The target is an Hpt (histidine phosphotransfer) domain-containing protein from Vibrionaceae. Our binder is a nanobody, numbered sequentially along its chain rather than by an antibody scheme.

Target: MYVIDEHLFTKATGVTYQSPQGLLFRQIAVRSLQKIEQDIPHSQELTKQLAHKVKGIALSCGMSDIARICSKVESYDRVINAKIAKNILSNKVKVMIQLCES

Starting nanobody: QVQLVESGGGPVEAGGSLRLSCAASGRTSSSLVLAWFRQAPGKEREFLSVLFWSDGTTSIADSVKGRFTMSRDPAKITVYLQMNGLKPEDTAVYYCAAVRNPLASLTQGRPLDFDWGQGTQVTVSS

Structure prediction before any mutation:
């Protein structure tokens, strides 16, 4: 089960999760994640670069468990497993959007 | 810094409409994010809507969805808040805000940098 750590959110963003500025931050995060979801690349190298960006967003939103999963995708380097890495990243991006929207 | 000037506020009768404007100038960019907030007397500031300048997409807070819409003038850096079906509960100071470098903040864990307008008063009489 994935949750947002509101303390980590405040530490990273400088605003509290439920504040009006926190709501704006989460809308910005959702929009960025939606664009990433539309454009997850076929290339293993580009997928790893995108996993790094998604990890940064997860840390900023207080989603440390998802950030850890993104780190594993970032370190993955086998061609056969690139499709699996892409699917994991896509699924976690969808979860992150749902968490920012709730 | 981004300078923001709101206009279009004033008195209005319940059920009426107003269109607020926010003109942005200064250190702007195509990645600018513009938002509307409001603050009623004695209440916490409330997020209303956001517009992403790069593609004009918007999001509206559930509390005003269906009554308020946000739009832009693509010829200049100006955003609007169209407010229909106004209620006395909408009485507040309405603020425009700009967020600089939102992508850098998101991906690098840096705080958002907000620029605020001075606000425009909307007063809805019953």

The site is largely helical. It includes the target's nonpolar L24, F25, I28 and I57, polar Q21, Q27 and S60, and positively charged R31 and K35. All structures and binding effects here come from prediction, not from the bench. Each mutant is built on, and compared with, the best design so far, the incumbent.

## Mutant 1

Is the S59H, L103F mutant a predicted improvement over the starting nanobody?

Result: Yes, an improvement, and it becomes the incumbent. In CDR2, H59 keeps serine's hydrogen bond to target Q27 and also rests against that residue. In CDR3, L103 only grazed target S32, whereas F103 reaches target K53. Binder L106 also gains target I57. The added packing plausibly helps, though we cannot divide the credit.

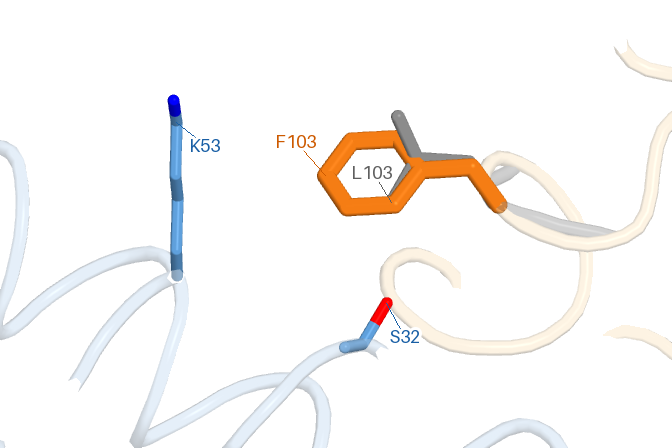
L103F near target S32 and K53, with the old side chain gray, the new one orange and target residues blue. These views use one predicted model apiece and draw its polar contacts as dashes; the text counts only contacts that most of the models share.

## Mutant 2

What is the expected affinity change for V33D with V50I?

Result: A decrease. V33 in CDR1 lay against target I28, but aspartate finds no steady partner. I50 in CDR2 keeps target L24 and adds I28, while framework F47 loses target L23 and Q27. A charge beside a nonpolar patch is a likely cost.

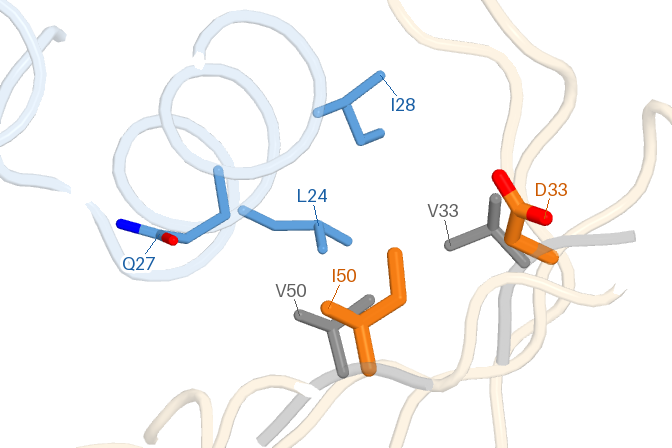
V50I and V33D with target L24, Q27 and I28.

## Mutant 3

Which way does predicted affinity move with D55A and L112D?

Result: Sharply downward. The mutant cannot be placed confidently on the target. D55 in CDR2 formed salt bridges with target R31 and K35, and L112 in CDR3 covered target F25 and I28. Losing the charge pairing or putting an acid against those greasy residues could be responsible.

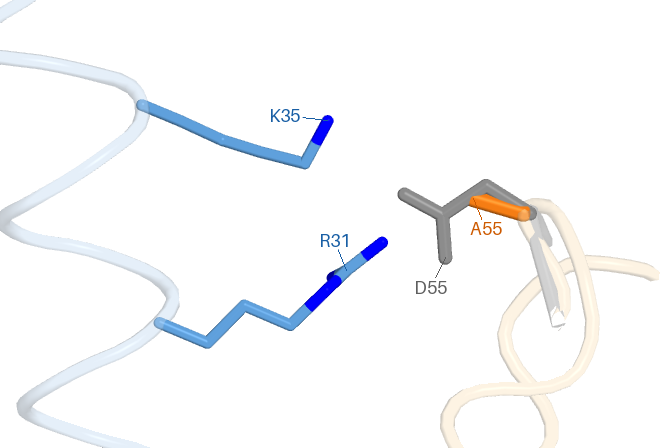
D55A laid onto the earlier design's pose, with target R31 and K35.

## Mutant 4

May I ask whether P102L with S105P is bad news for predicted binding?

Result: Neither good nor bad, so the incumbent stays. In CDR3, L102 touches target I28 as proline did, and P105 gives up serine's faint contact with target S60. Binder F103 gains target F25 and I28 while L106 loses I28, A29 and I57, so the loop seems to trade contacts evenly.

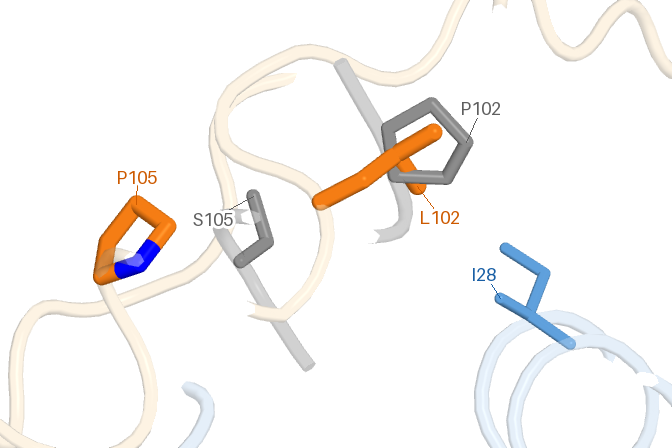
P102L and S105P with target I28.

## Mutant 5

Would you expect F52L with G109N to make a better or a worse binder?

Result: A much worse one, as modelled. In CDR2, F52 spanned target I28 and R31, but leucine holds only R31, and neighbouring D55 loses its salt bridges. In CDR3, N109 loses glycine's backbone hydrogen bond to target S60. Two separate parts of the interface suffer, and either could explain the fall.

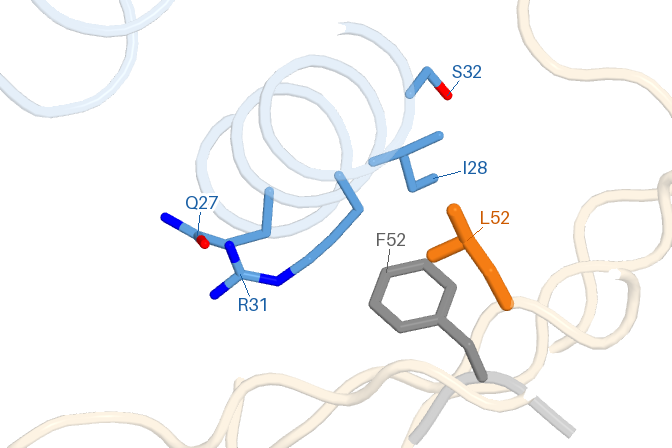
F52L with target Q27, I28, R31 and S32.

## Mutant 6

Is the F103L, L106I mutant predicted to improve on the incumbent?

Result: No, it is on par. L103 leaves target K53 and just brushes S32 again. I106 preserves leucine's contacts with target F25, I28, A29 and I57, and its backbone hydrogen bond to S60. This hints that the ring at 103 is dispensable, unless isoleucine makes up for it.

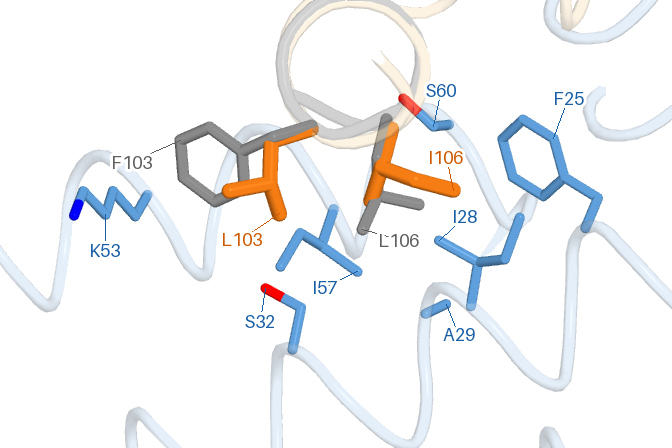
L106I and F103L with target F25, I28, A29, S32, K53, I57 and S60.

## Mutant 7

What affinity change should we expect from F52L with L112A?

Result: A large predicted decrease. No reliable binding arrangement emerges. Both F52 and L112 leaned on target I28, with F52 also meeting R31 and L112 meeting F25. Shrinking both probably strips too much cover from this nonpolar surface.

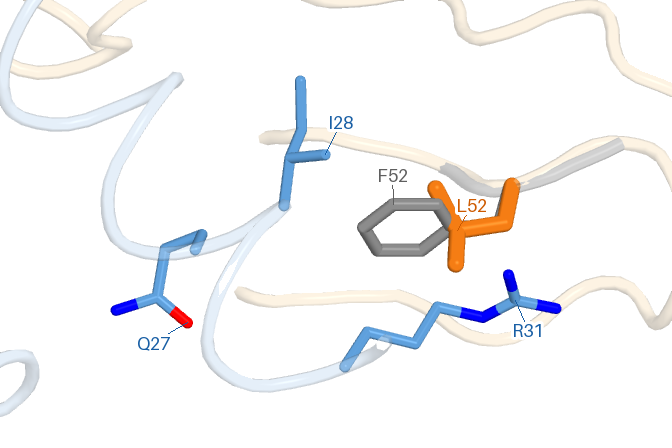
F52L laid onto the earlier design's pose, with target Q27, I28 and R31.

## Mutant 8

In which direction do V33F and F52Y move the computed affinity?

Result: Nowhere; it stays put. F33 keeps valine's contact with target I28 and adds R31. Y52 leaves I28, stays on R31 and hydrogen-bonds to target K35, which binder D55 releases. The gains and losses appear to cancel.

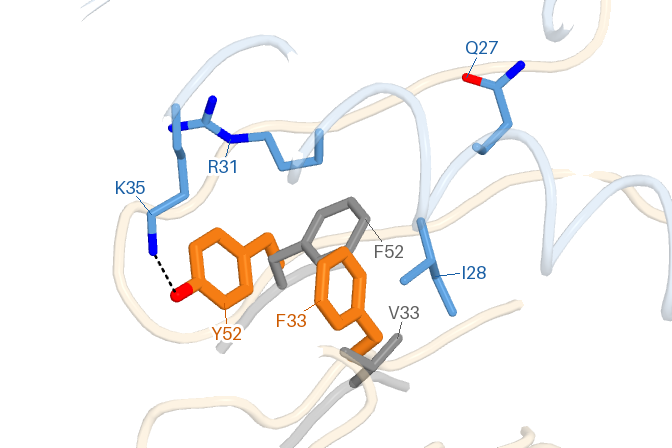
F52Y and V33F with target Q27, I28, R31 and K35.

## Mutant 9

Is L106F with P111G bad news for modelled binding?

Result: Yes, it is bad news. F106 gives up leucine's seat among target F25, I28, A29 and I57 and merely rests on S60, to which neither it nor binder G109 now hydrogen-bonds. G111 swaps proline's contact with target T13 for a backbone hydrogen bond to A12. The ring may be too bulky, though glycine could also loosen CDR3.

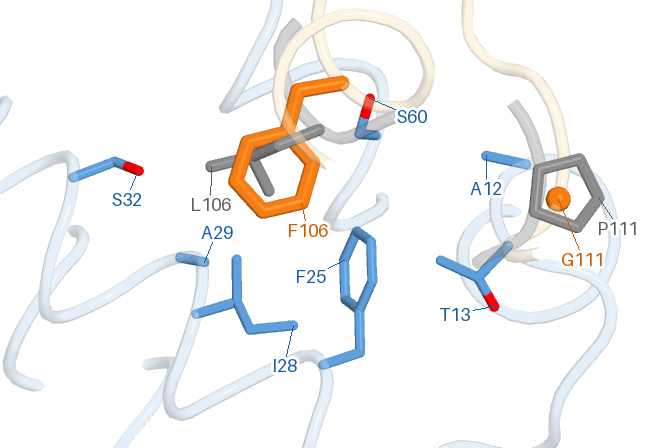
L106F and P111G with target A12, T13, F25, I28, A29, S32 and S60.

## Mutant 10

Do F52Y and F103Y give a better or a worse predicted binder?

Result: Neither; it stays comparable. Y52 retains target I28 and R31 and adds a hydrogen bond to the backbone of Q27, but binder H59 loses its own bond to Q27. Y103 meets target K53 as before. The added hydroxyls seem to bring no net benefit.

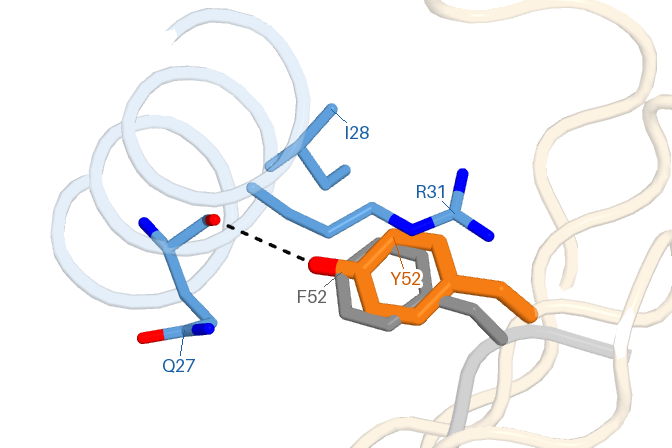
F52Y with target Q27, I28 and R31.

## Mutant 11

Does the T57N, L106V mutant improve on the incumbent's predicted binding?

Result: Yes, and both changes are carried forward. In CDR2, N57 settles against target R31, which threonine hardly reached. V106 keeps leucine's nonpolar partners and the backbone bond to target S60. Binder F103 gains target I28, although S54 loses its hydrogen bond to R31 and D55 its bridge to K35. A snugger fit may outweigh these polar losses, but neither change is tested alone.

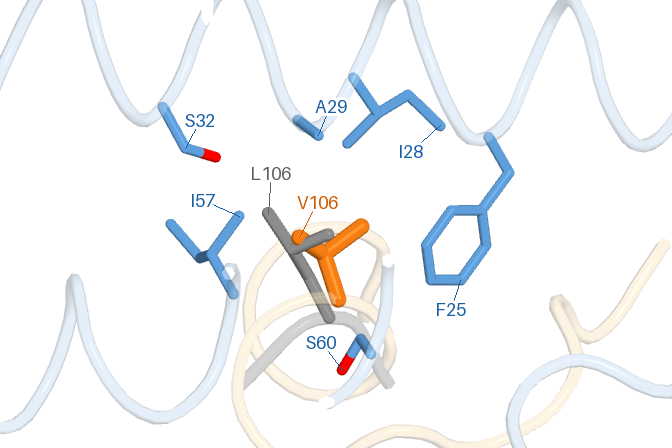
L106V with target F25, I28, A29, S32, I57 and S60.

## Mutant 12

What is the expected affinity change for D55T with G109A?

Result: A large decrease, and the predicted docking is no longer trustworthy. Threonine cannot replace D55's salt bridge to target R31. G109 offered its backbone to target S60, and even a methyl group may crowd that approach or disfavor the loop's shape. Both replacements of this glycine accompany steep falls, though each comes with another change.

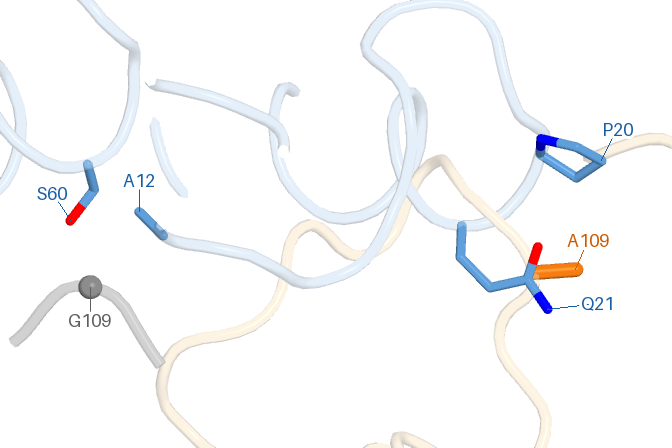
G109A laid onto the earlier design's pose, with target A12, P20, Q21 and S60.

## Mutant 13

Which way does modelled affinity go with S105A and F114L?

Result: Upward, giving a new incumbent. In CDR3, A105 skims target F25 and S60 just as serine did. L114 keeps target Q21 but gives up L24, while binder V99 gains target I28. The smaller side chain may let the loop settle, but the contacts do not clearly explain the gain.

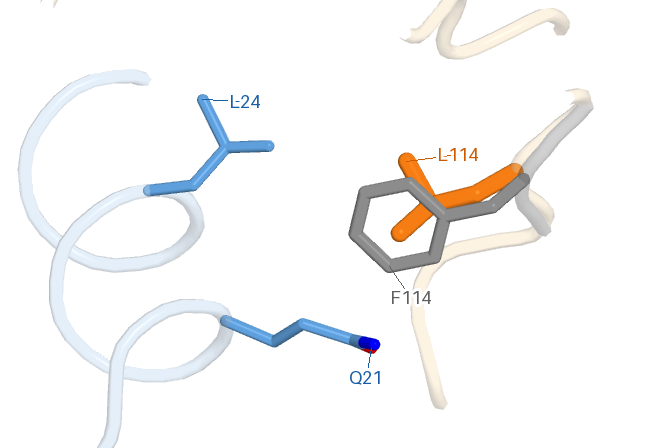
F114L with target Q21 and L24.

## Mutant 14

May I ask whether A35L with V106L is bad news for predicted binding?

Result: Yes, very bad news, with no convincing complex. Binder A35 in CDR1 sat against target L24, and V106 among target F25, I28, A29 and I57. Since leucine fitted at 106 in earlier incumbents, crowding at binder position 35 is the likelier cause.

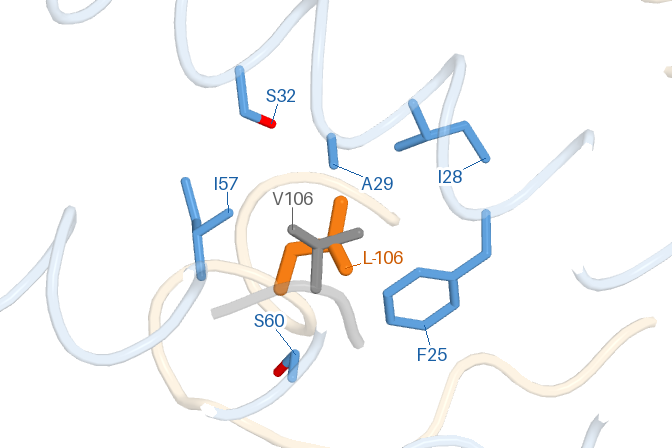
V106L with target F25, I28, A29, S32, I57 and S60.

## Mutant 15

Should we expect a better or a worse binder from S54N with F103Y?

Result: Neither; predicted binding is comparable. N54 in CDR2 stays at the fringe of target K35, like serine. F103 only grazes target S32 in this incumbent, and Y103 reaches I28 without evident benefit. Both positions look tolerant.

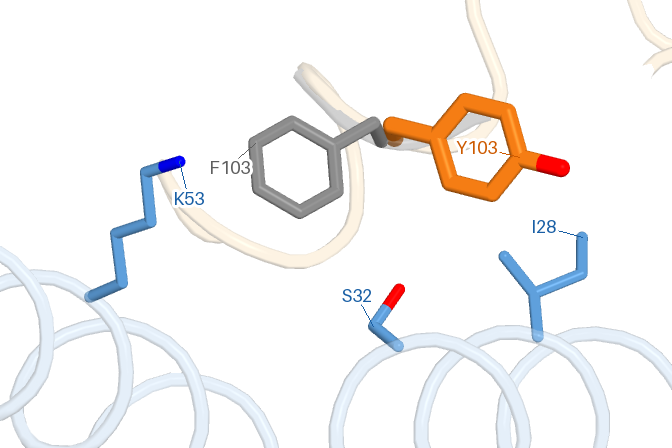
F103Y with target I28, S32 and K53.

## Mutant 16

Is the T107K, L112A mutant a predicted improvement?

Result: No, it is a step backward. In CDR3, T107 lay against target I57, whereas lysine only brushes G56 and S60. A112 loses leucine's hold on target L24, F25 and I28. Every mutant replacing L112 fares worse, which suggests its nonpolar bulk matters. The steeper fall in mutant 7 also casts suspicion on F52L.

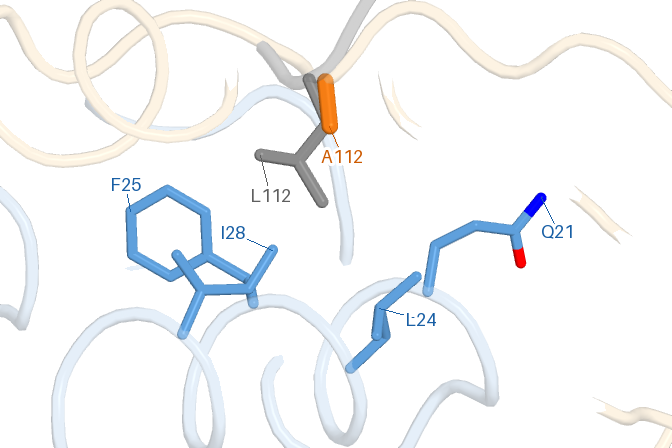
L112A with target Q21, L24, F25 and I28.

## Mutant 17

What affinity change is expected from D55S with N57Q?

Result: None to speak of. S55 loses the salt bridge and scarcely reaches target R31, while binder Q57 leaves R31 to hydrogen-bond with target Q34. The bridge thus looks dispensable, or at least replaceable, pointing to L112D and G109A as the likelier causes of the falls in mutants 3 and 12.

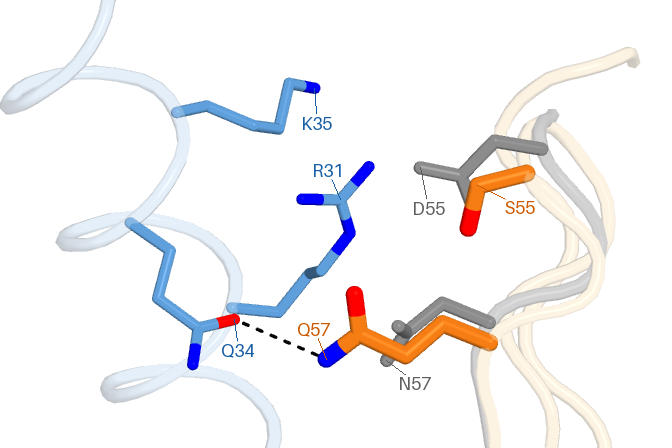
N57Q and D55S with target R31, Q34 and K35.

## Mutant 18

Where does predicted affinity go with F52Y and L114F?

Result: Downward. Y52 keeps target I28 and R31 and again bonds to the backbone of Q27. F114 regains target L24, but binder V99 loses target I28 and N57 loses R31. Because earlier Y52 mutants held level, the restored ring at 114 is the more likely cost.

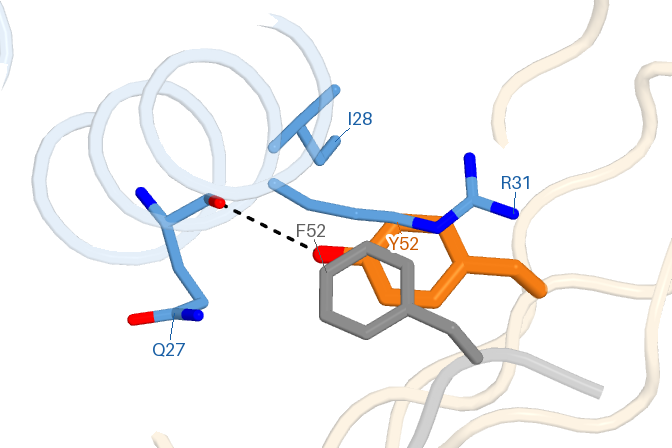
F52Y with target Q27, I28 and R31.

## What this target wants

The overall best is mutant 13, which carries T57N, S59H, L103F, S105A, L106V and F114L. It is predicted to bind far better than the start, with a confidently modelled interface.

Final nanobody: QVQLVESGGGPVEAGGSLRLSCAASGRTSSSLVLAWFRQAPGKEREFLSVLFWSDGNTHIADSVKGRFTMSRDPAKITVYLQMNGLKPEDTAVYYCAAVRNPFAAVTQGRPLDLDWGQGTQVTVSS

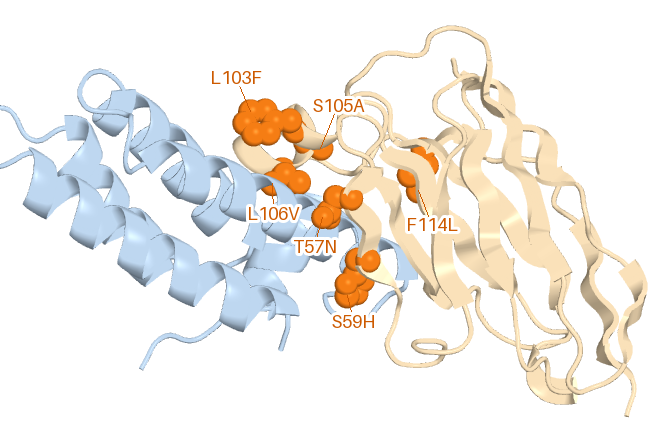
The whole final complex, target pale blue and binder pale orange, with side chains that differ from the start as orange spheres.

The predictions favor well-fitted nonpolar cover over target L24, F25, I28 and I57. On the binder, that means leucine at 112, an aliphatic residue at 106, an uncharged, hydrophobic one at 33 and little bulk at 35, with framework F37 and F47 covering target P20 and L24. They also favor an aromatic ring at 52 against target R31, glycine at 109 presenting its backbone to target S60, and probably leucine over phenylalanine at 114.

Around the edge, binder H59 meets target Q27 and N57 meets R31, while binder positions 54, 55 and 103 appear more forgiving. With the caution that every change came in a pair, the predictions argue against acids at 33 or 112, shrinking 52 or 112, enlarging 35 or 109, and a ring at 106.